User: What is the target, and where does the antibody sit on it?

Model: It is a putative non-specific serine/threonine protein kinase from Medicago truncatula, possibly just one domain. The site consists mostly of loops, with some strand and helix, and mixes aromatic side chains with asparagines and charged residues.

User: Here is the target: MFDSPTHDLRGTVSPNLGNLSFLVILDLKNNSFGGQLPTELCSLCRLKVLDFSYNEFVGGIPNALGDLSQLQYLYLGANNFSGFLPQSIGNLRRLKVLKIGNNKLSRLIPQTISNMSSLEYLGLPFNYFSGGK

And the starting antibody Fv: VH: QVQLQESGPGLVKPSETLSLTCSVSGGSISRRSWTWIRQPPGKGLEWVGYISLKGYTNYNPSLKSRITISVAPSKNHFSLELTSMTAADTAVYYCARSEDFDQLYFDYWGQGTLVTVSS VL: DIVMTQSPVSLPVTPGEPASISCNSSQSLSITKKFILLDWYLQKPGQSPKLMIYLASRRAFGVPDRFSGSGSGTDFTLKISRVEAEDVGVYYCMQRLQFPLTFGPGTRVDIK

Folding the sequences together gives this model.
């Protein structure tokens, strides 16, 4: 478990965190981290909890995030993420909670969300998602 | 427990700018997203717009060029500015809070303040 | 914009009897079968609106179990199993699938 919540920390997240293959919980909420999510984190195959909420992250949500097949809780809210919610989000079949509100995400909510049968909480608002399907 | 209170002028002249403030007590403004909703007398509810906890705004397109919503975290207030007022803008104005900081339904509402535009 | 409609416009009720209010949207409000972005509010006379039902069918905190919501897609219903005098007011549905957020025109429930 790697946990550094609620401590005015700054900087970027090292791609080398992806080498910690034993990680089950990665919690960096309530800091001042910036930069993009390193796609190397998507190799953490044991990860059940990813909480980067309340930071200054930018850029897109990586498509490879859908490779985290054990993930149960994904908190990316209250950042500056832009781009689209990737179709691969629907690959997270064990995900119980998805919170990505309060970002700059755009375009359509992926239809693949309907495949997420374990999902119990979905927090999308305060983004720029277009309506309709 | 969270309480919201609208304040501002009850009467505005046509073409002038409305300025309303919502005071928040019993909770912090900086961890929530905040919304203005209005209701013309005897009519239904109309969403005006919101400001997110990250400072991103989204405004009703029918009012978009006339709206500014902002926060004053040091005073635990958020505000609405609506320019170029007309008789059609006469309404009760409500401020509201979402039930969860990443959900867009409203669990706490202010008492509302009537704003009349004399024409 | 998603257009919301409600029926009836006015619903006179007798205390103790059931009431049913319909809401329709111009497009589907369902993201999944569990996440249906339709909420119900009650505005009692002289008061601010109060959240009653969220996600089409879930009762908000403190809402009596005589209130229930149902529906999916474009067709939604709020039911009161046994109306009480305190249930008088205007009921609004609201969609939050896309901006602008839009409310139905309201259904006035009164004691006859």
């Amino acid at each position: 478990m790697f946990d550094s919540p609620t401590h005015d920390l700054r900087g970027t997240v090292s791609p080398n965190l992806g080498n910690l293959s034993f990680l089950v919980i990665l919690d960096l909420k309530n800091n001042s981290f910036g930069g993009q999510l390193p796609t190397e984190l998507c190799s953490l195959c044991r990860l059940k909890v990813l909480d980067f909420s309340y930071n200054e992250f930018v850029g897109g949500i990586p498509n490879a995030l859908g490779d985290l097949s054990q993930l149960q809780y994904l908190y990316l809210g209250a950042n500056n993420f832009s781009g689209f919610l990737p179709q691969s989000i629907g690959n997270l079949r064990r995900l119980k909670v998805l919170k990505i509100g309060n970002n700059k995400l755009s375009r359509l909510i992926p239809q693949t969300i309907s495949n997420m049968s374990s999902l119990e909480y979905l927090g999308l608002p305060f983004n720029y998602f277009s309506g309709g399907k | 427990q969270v309480q919201l209170q609208e304040s501002g002028p009850g009467l505005v002249k046509p073409s002038e700018t409305l300025s309303l403030t919502c005071s928040v007590s019993g909770g912090s403004i900086s961890r929530r997203s905040w919304t203005w909703i209005r209701q013309p007398p005897g009519k239904g509810l109309e969403w005006v717009g919101y400001i997110s906890l990250k400072g991103y705004t989204n405004y009703n397109p029918s009012l978009k060029s006339r709206i500014t919503i902002s926060v004053a975290p040091s005073k635990n207030h958020f505000s609405l500015e609506l320019t170029s007022m007309t008789a059609a803008d006469t309404a009760v104005y409500y401020c509201a809070r979402s039930e969860d900081f990443d959900q867009l339904y409203f669990d706490y509402w202010g008492q509302g303040t009537l704003v009349t535009v004399s024409s | 914009d998603i257009v919301m409609t409600q029926s009836p416009v006015s619903l006179p009720v007798t205390p103790g009897e059931p009431a049913s209010i319909s809401c329709n949207s111009s497009q589907s409000l369902s993201i999944t079968k569990k996440f249906i972005l339709l909420d119900w509010y009650l505005q009692k006379p002289g008061q601010s609106p109060k959240l009653m039902i969220y996600l089409a069918s879930r009762r908000a905190f403190g809402v009596p179990d005589r209130f229930s919501g149902s529906g999916s897609g474009t067709d939604f219903t709020l039911k009161i199993s046994r109306v009480e005098a305190e249930d008088v007011g205007v009921y609004y549905c609201m969609q939050r699938l896309q901006f602008p957020l839009t409310f139905g025109p309201g259904t006035r429930v009164d004691i006859k």

How should I read the trials?

Model: Every structure and binding outcome here comes from computation, not experiment. H: and L: mark the antibody's heavy and light chains, and target residues have no prefix. Numbering is sequential along each chain. Each trial is compared with the working design, the best so far.

User: What do H:D102->T and H:Q103->F do in CDR-H3?

Model: Predicted binding is far weaker. Originally, both residues hydrogen-bond to Y121, while H:D102 touches K99 and H:Q103 bonds to the L122 backbone. The variant cannot be placed reliably, so its contacts are unknown.

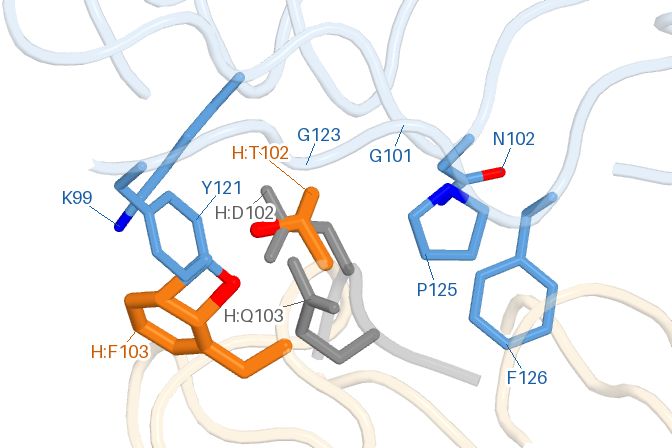
H:D102->T and H:Q103->F near K99 and Y121, with old side chains gray, new ones orange and target residues blue. Only one of the repeated predictions is pictured each time, with dashes for its possible hydrogen bonds; the text follows the consensus of the predictions, so the two can differ.

User: What about H:Q103->E with L:F99->Y in CDR-L3?

Model: The pair is computed to be favorable and enters the working design. H:E103 keeps the Y121 contacts but loses the L122 bond, and H:D102 loses its Y121 bond. Where L:F99 only grazes N127, L:Y99 hydrogen-bonds to the F126 backbone. The added hydroxyl may help, but this trial cannot separate the replacements.

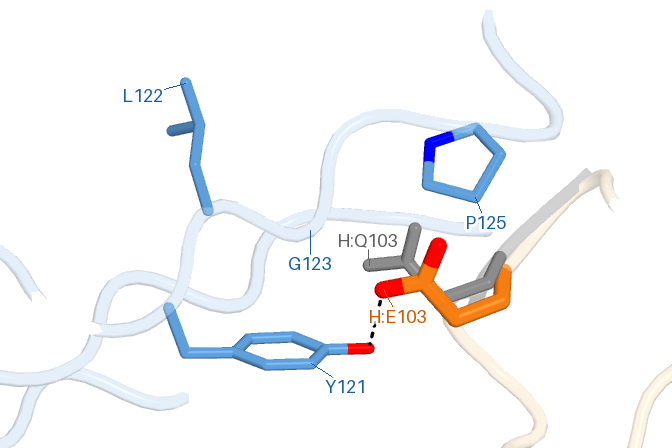
H:Q103->E beside Y121 and L122.

User: And H:Y56->R in CDR-H2?

Model: Predicted binding is weaker. Tyrosine hydrogen-bonds to N80 and rests against K104. Arginine instead bonds to N79 and N102 in a shifted pose, and H:S33 loses its N102 and F126 contacts. The new bonds apparently fail to compensate.

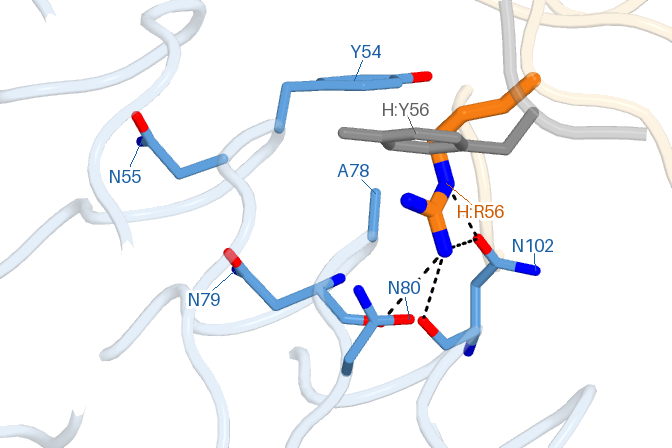
H:Y56->R near N79, N80 and N102, with the old binder overlaid on the new pose.

User: How does H:F101->Y fare in CDR-H3?

Model: Predicted binding is stronger, so it is carried forward. Tyrosine retains the Y54 contact and backbone bond to N102 while also reaching G77 and K99. H:D102 regains its Y121 bond, and the H:R31 backbone bonds to Y54. A ring with a polar tip may fit this partly polar patch better.

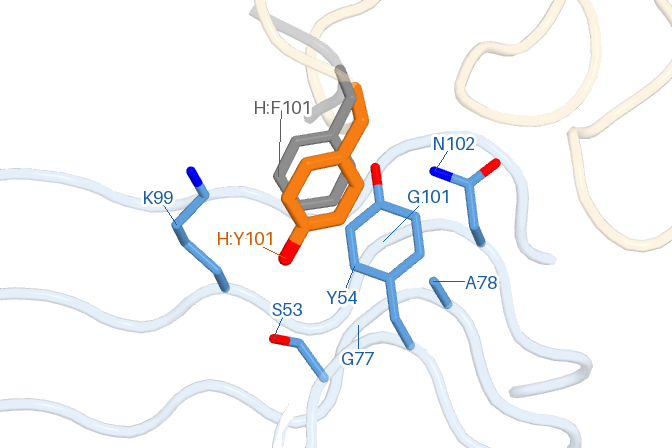
H:F101->Y among Y54, G77, K99 and N102.

User: What happens with L:Q27->R in CDR-L1?

Model: Predicted binding is essentially unchanged, and glutamine stays. It scarcely reaches G132 and K133, whereas arginine bonds to the G132 backbone and lies against K133. Meanwhile H:D102 loses its K99 salt bridge, so gains and losses may cancel.

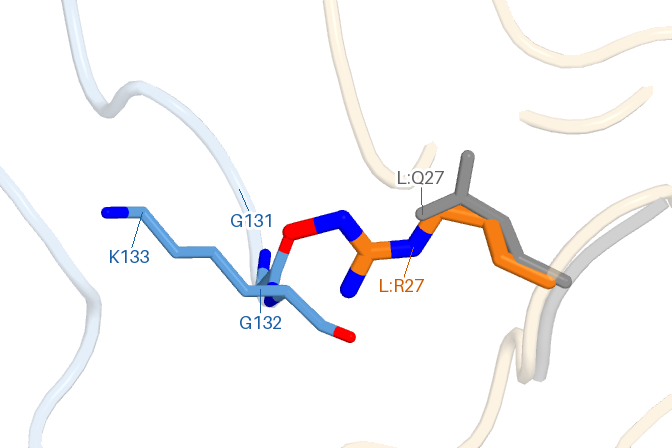
L:Q27->R beside G132 and K133.

User: What about the reversions H:Y101->F and H:E103->Q together?

Model: They are computed to be unfavorable. Glutamine recovers the L122 backbone bond, but phenylalanine lacks tyrosine's Y54 and G77 contacts, and the H:D102 salt bridge disappears. This fits the earlier preference for H:Y101 without settling glutamine's own effect.

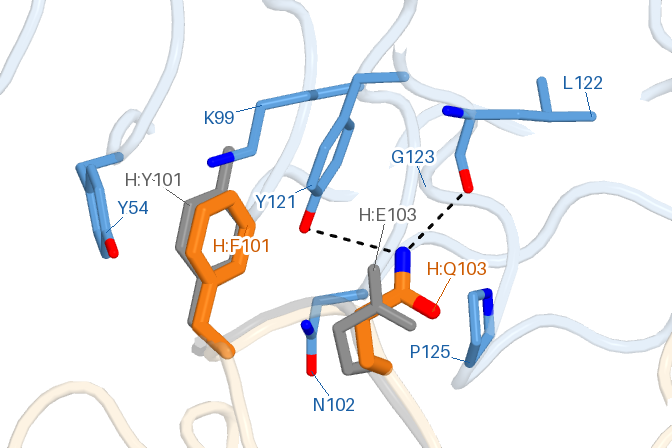
H:Y101->F and H:E103->Q near Y54, K99 and Y121.

User: And H:S33->D in CDR-H1?

Model: Predicted binding is much weaker. Serine hydrogen-bonds to N102 and touches F126. Aspartate bonds to Y54 instead, as the antibody shifts and H:R31 loses its hold on N30 and Y54. The position probably has little tolerance for added size or charge.

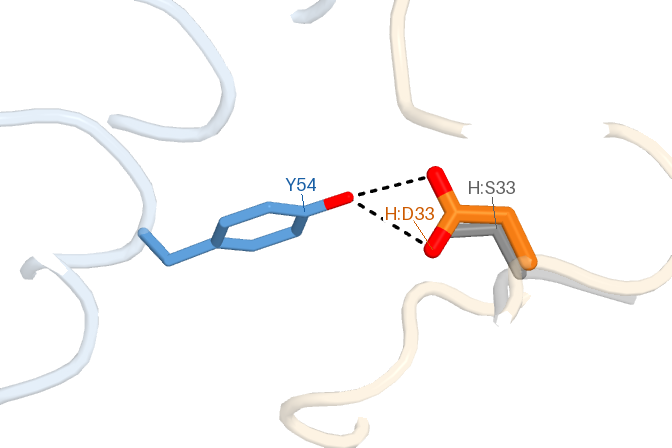
H:S33->D near Y54, with the old binder overlaid on the new pose.

User: What does H:Y50->P do in CDR-H2?

Model: It is computed to be highly unfavorable. Proline still touches F126 but lacks tyrosine's bond to the N127 backbone, and H:S33 and H:L53 both lose contact with N102. Proline's constrained backbone may disturb its surroundings.

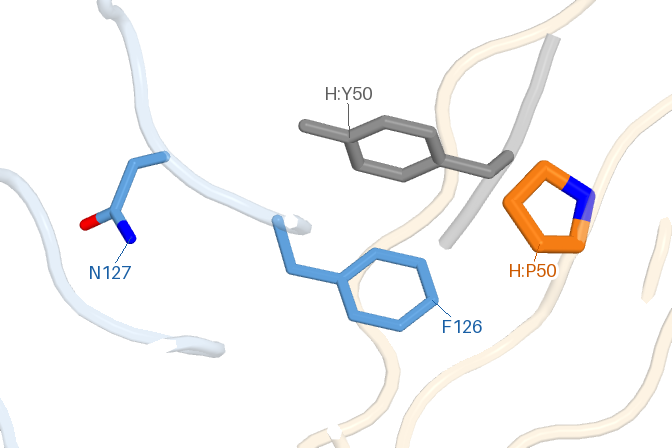
H:Y50->P beside F126 and N127.

User: How about H:E103->M?

Model: Predicted binding becomes far weaker. Methionine lies against Y121 as glutamate does, but loses the hydrogen bond. Both glutamine and glutamate make that bond, suggesting that a polar tip matters here beyond simply filling space.

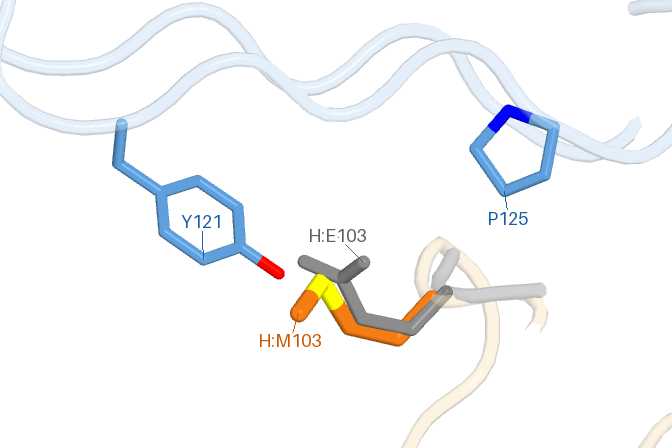
H:E103->M beside Y121 and P125.

User: And L:Y99->I?

Model: This replacement is computed to be strongly unfavorable. A simple contact with F126 replaces the hydrogen bond to its backbone. The pose moves, taking H:R31 off N30 and H:L53 off A78 and N102. Tyrosine's reach and hydroxyl may help orient the antibody.

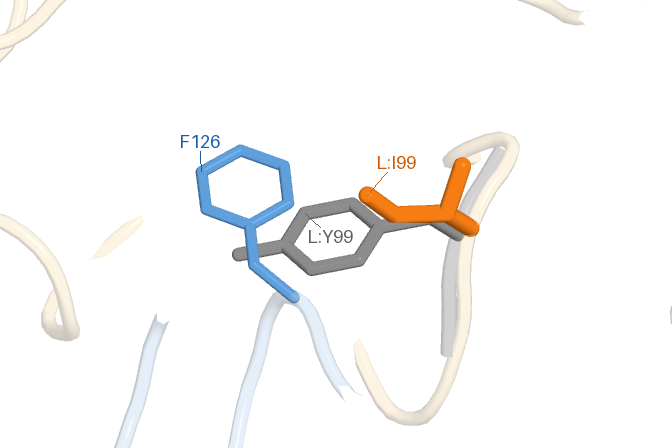
L:Y99->I near F126, with the old binder overlaid on the new pose.

User: What comes of H:Y56->W with H:D102->E?

Model: Predicted binding is weaker. Tryptophan stays against N103 and K104 but loses the N80 hydrogen bond and Y128 contact. The longer glutamate bonds to the G101 backbone, giving up aspartate's K99 salt bridge and Y121 bond. Either replacement could be responsible.

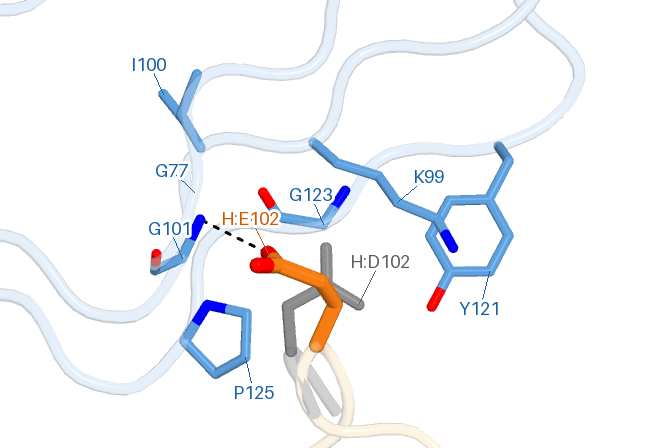
H:D102->E near K99, G101 and Y121.

User: What about H:R31->M in CDR-H1?

Model: It is computed to be very unfavorable. Arginine hydrogen-bonds to N30 and, through its backbone, to Y54. Methionine touches both, plus K29, but bonds to neither, and the altered pose costs H:S33 its contacts. Arginine's polar end plausibly anchors this edge.

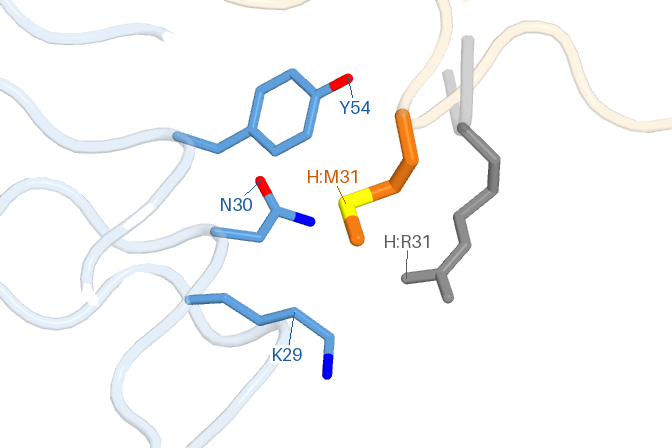
H:R31->M near K29, N30 and Y54, with the old binder overlaid on the new pose.

User: And H:D102->E paired with L:Y99->L?

Model: Predicted binding is far weaker. Glutamate touches K99 without aspartate's salt bridge or Y121 bond. Leucine contacts F126 and Y128 and forms a backbone bond with N127, but tyrosine's F126 bond is gone and the antibody shifts. Losses at both positions may contribute.

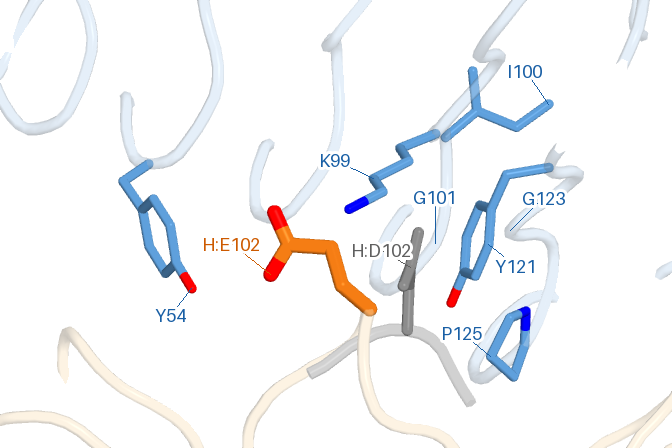
H:D102->E among Y54, K99 and Y121.

User: How do H:Y50->R and L:F35->Y fare?

Model: Together they are computed to be highly unfavorable. In the working design, H:Y50 engages F126 and N127, while L:F35 in CDR-L1 lies along L119 through L122. No dependable pose emerges for the variant, so contacts cannot explain the result.

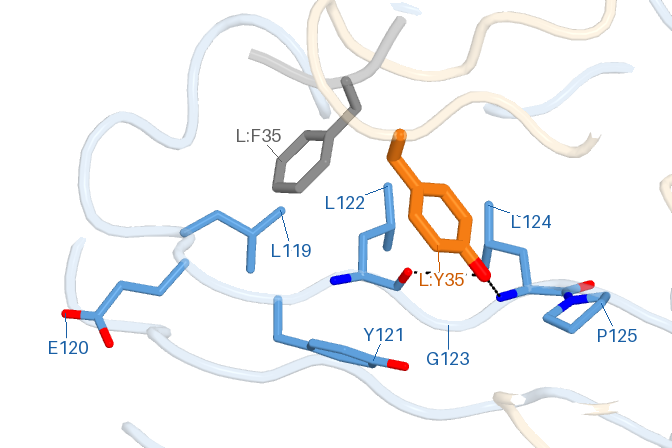
L:F35->Y beside L119, E120, Y121 and L122.

User: What about L:F35->L alone?

Model: Predicted binding is weaker. Leucine touches the same residues as phenylalanine, so local contacts do not explain it. Farther away, H:K54 loses its E56 salt bridge and H:Y56 its N80 bond. Perhaps the larger ring helps seat the whole antibody.

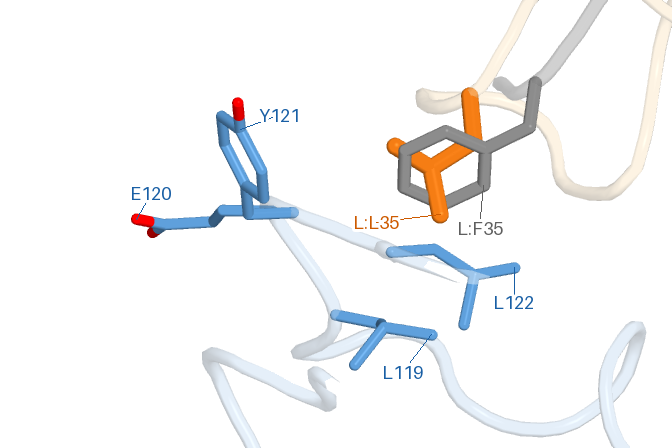
L:F35->L against L119, E120, Y121 and L122.

User: And H:D102->W?

Model: That is computed to be unfavorable. Tryptophan spreads over S53, Y54, G77, K99 and G101, but aspartate's Y121 bond and K99 salt bridge vanish, as does the H:D100 bridge to K99. Broader contact seems a poor trade for charge pairing.

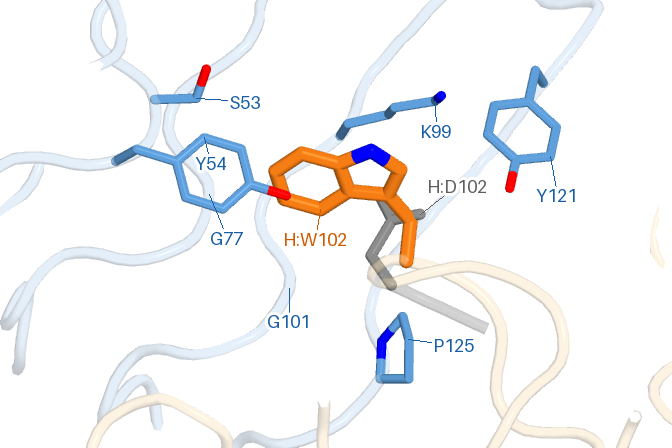
H:D102->W among S53, Y54, G77 and K99.

User: Which design comes out best overall?

Model: The one carrying H:F101->Y, H:Q103->E and L:F99->Y. Its predicted binding is far stronger than the starting design's, and its interface is modelled with confidence.

Its sequence is: VH: QVQLQESGPGLVKPSETLSLTCSVSGGSISRRSWTWIRQPPGKGLEWVGYISLKGYTNYNPSLKSRITISVAPSKNHFSLELTSMTAADTAVYYCARSEDYDELYFDYWGQGTLVTVSS VL: DIVMTQSPVSLPVTPGEPASISCNSSQSLSITKKFILLDWYLQKPGQSPKLMIYLASRRAFGVPDRFSGSGSGTDFTLKISRVEAEDVGVYYCMQRLQYPLTFGPGTRVDIK

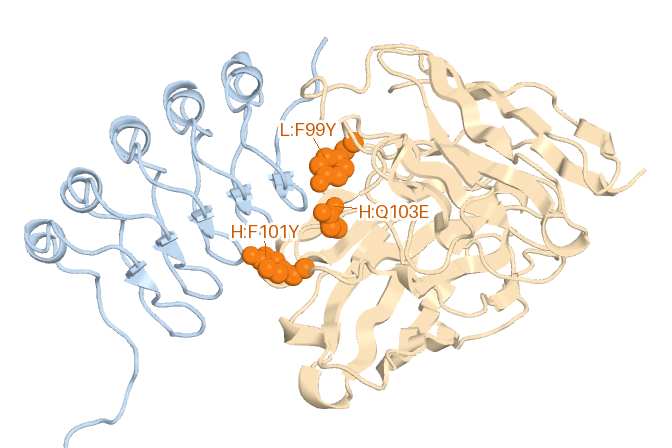
The whole final complex, with the target pale blue, the binder pale orange and side chains that differ from the start as orange spheres.

User: What does this target want from a binder?

Model: The predictions favor tyrosines, which offer both a ring and a hydroxyl: H:Y101 against Y54 and K99, H:Y50 and L:Y99 around F126, and H:Y56 at N80. They also favor the short acidic H:D102 joining H:D100 at K99, and a polar partner for Y121 such as H:E103. Around these, they prefer a small neutral H:S33 at N102, a long polar H:R31 at N30, and an aromatic L:F35 along L119 through L122.

They argue against swapping hydrogen-bonding side chains for hydrophobic ones, enlarging H:D102, charging H:S33 or H:Y56, or replacing H:Y50 with proline. New contacts bring no predicted advantage in these trials when the antibody changes pose to make them.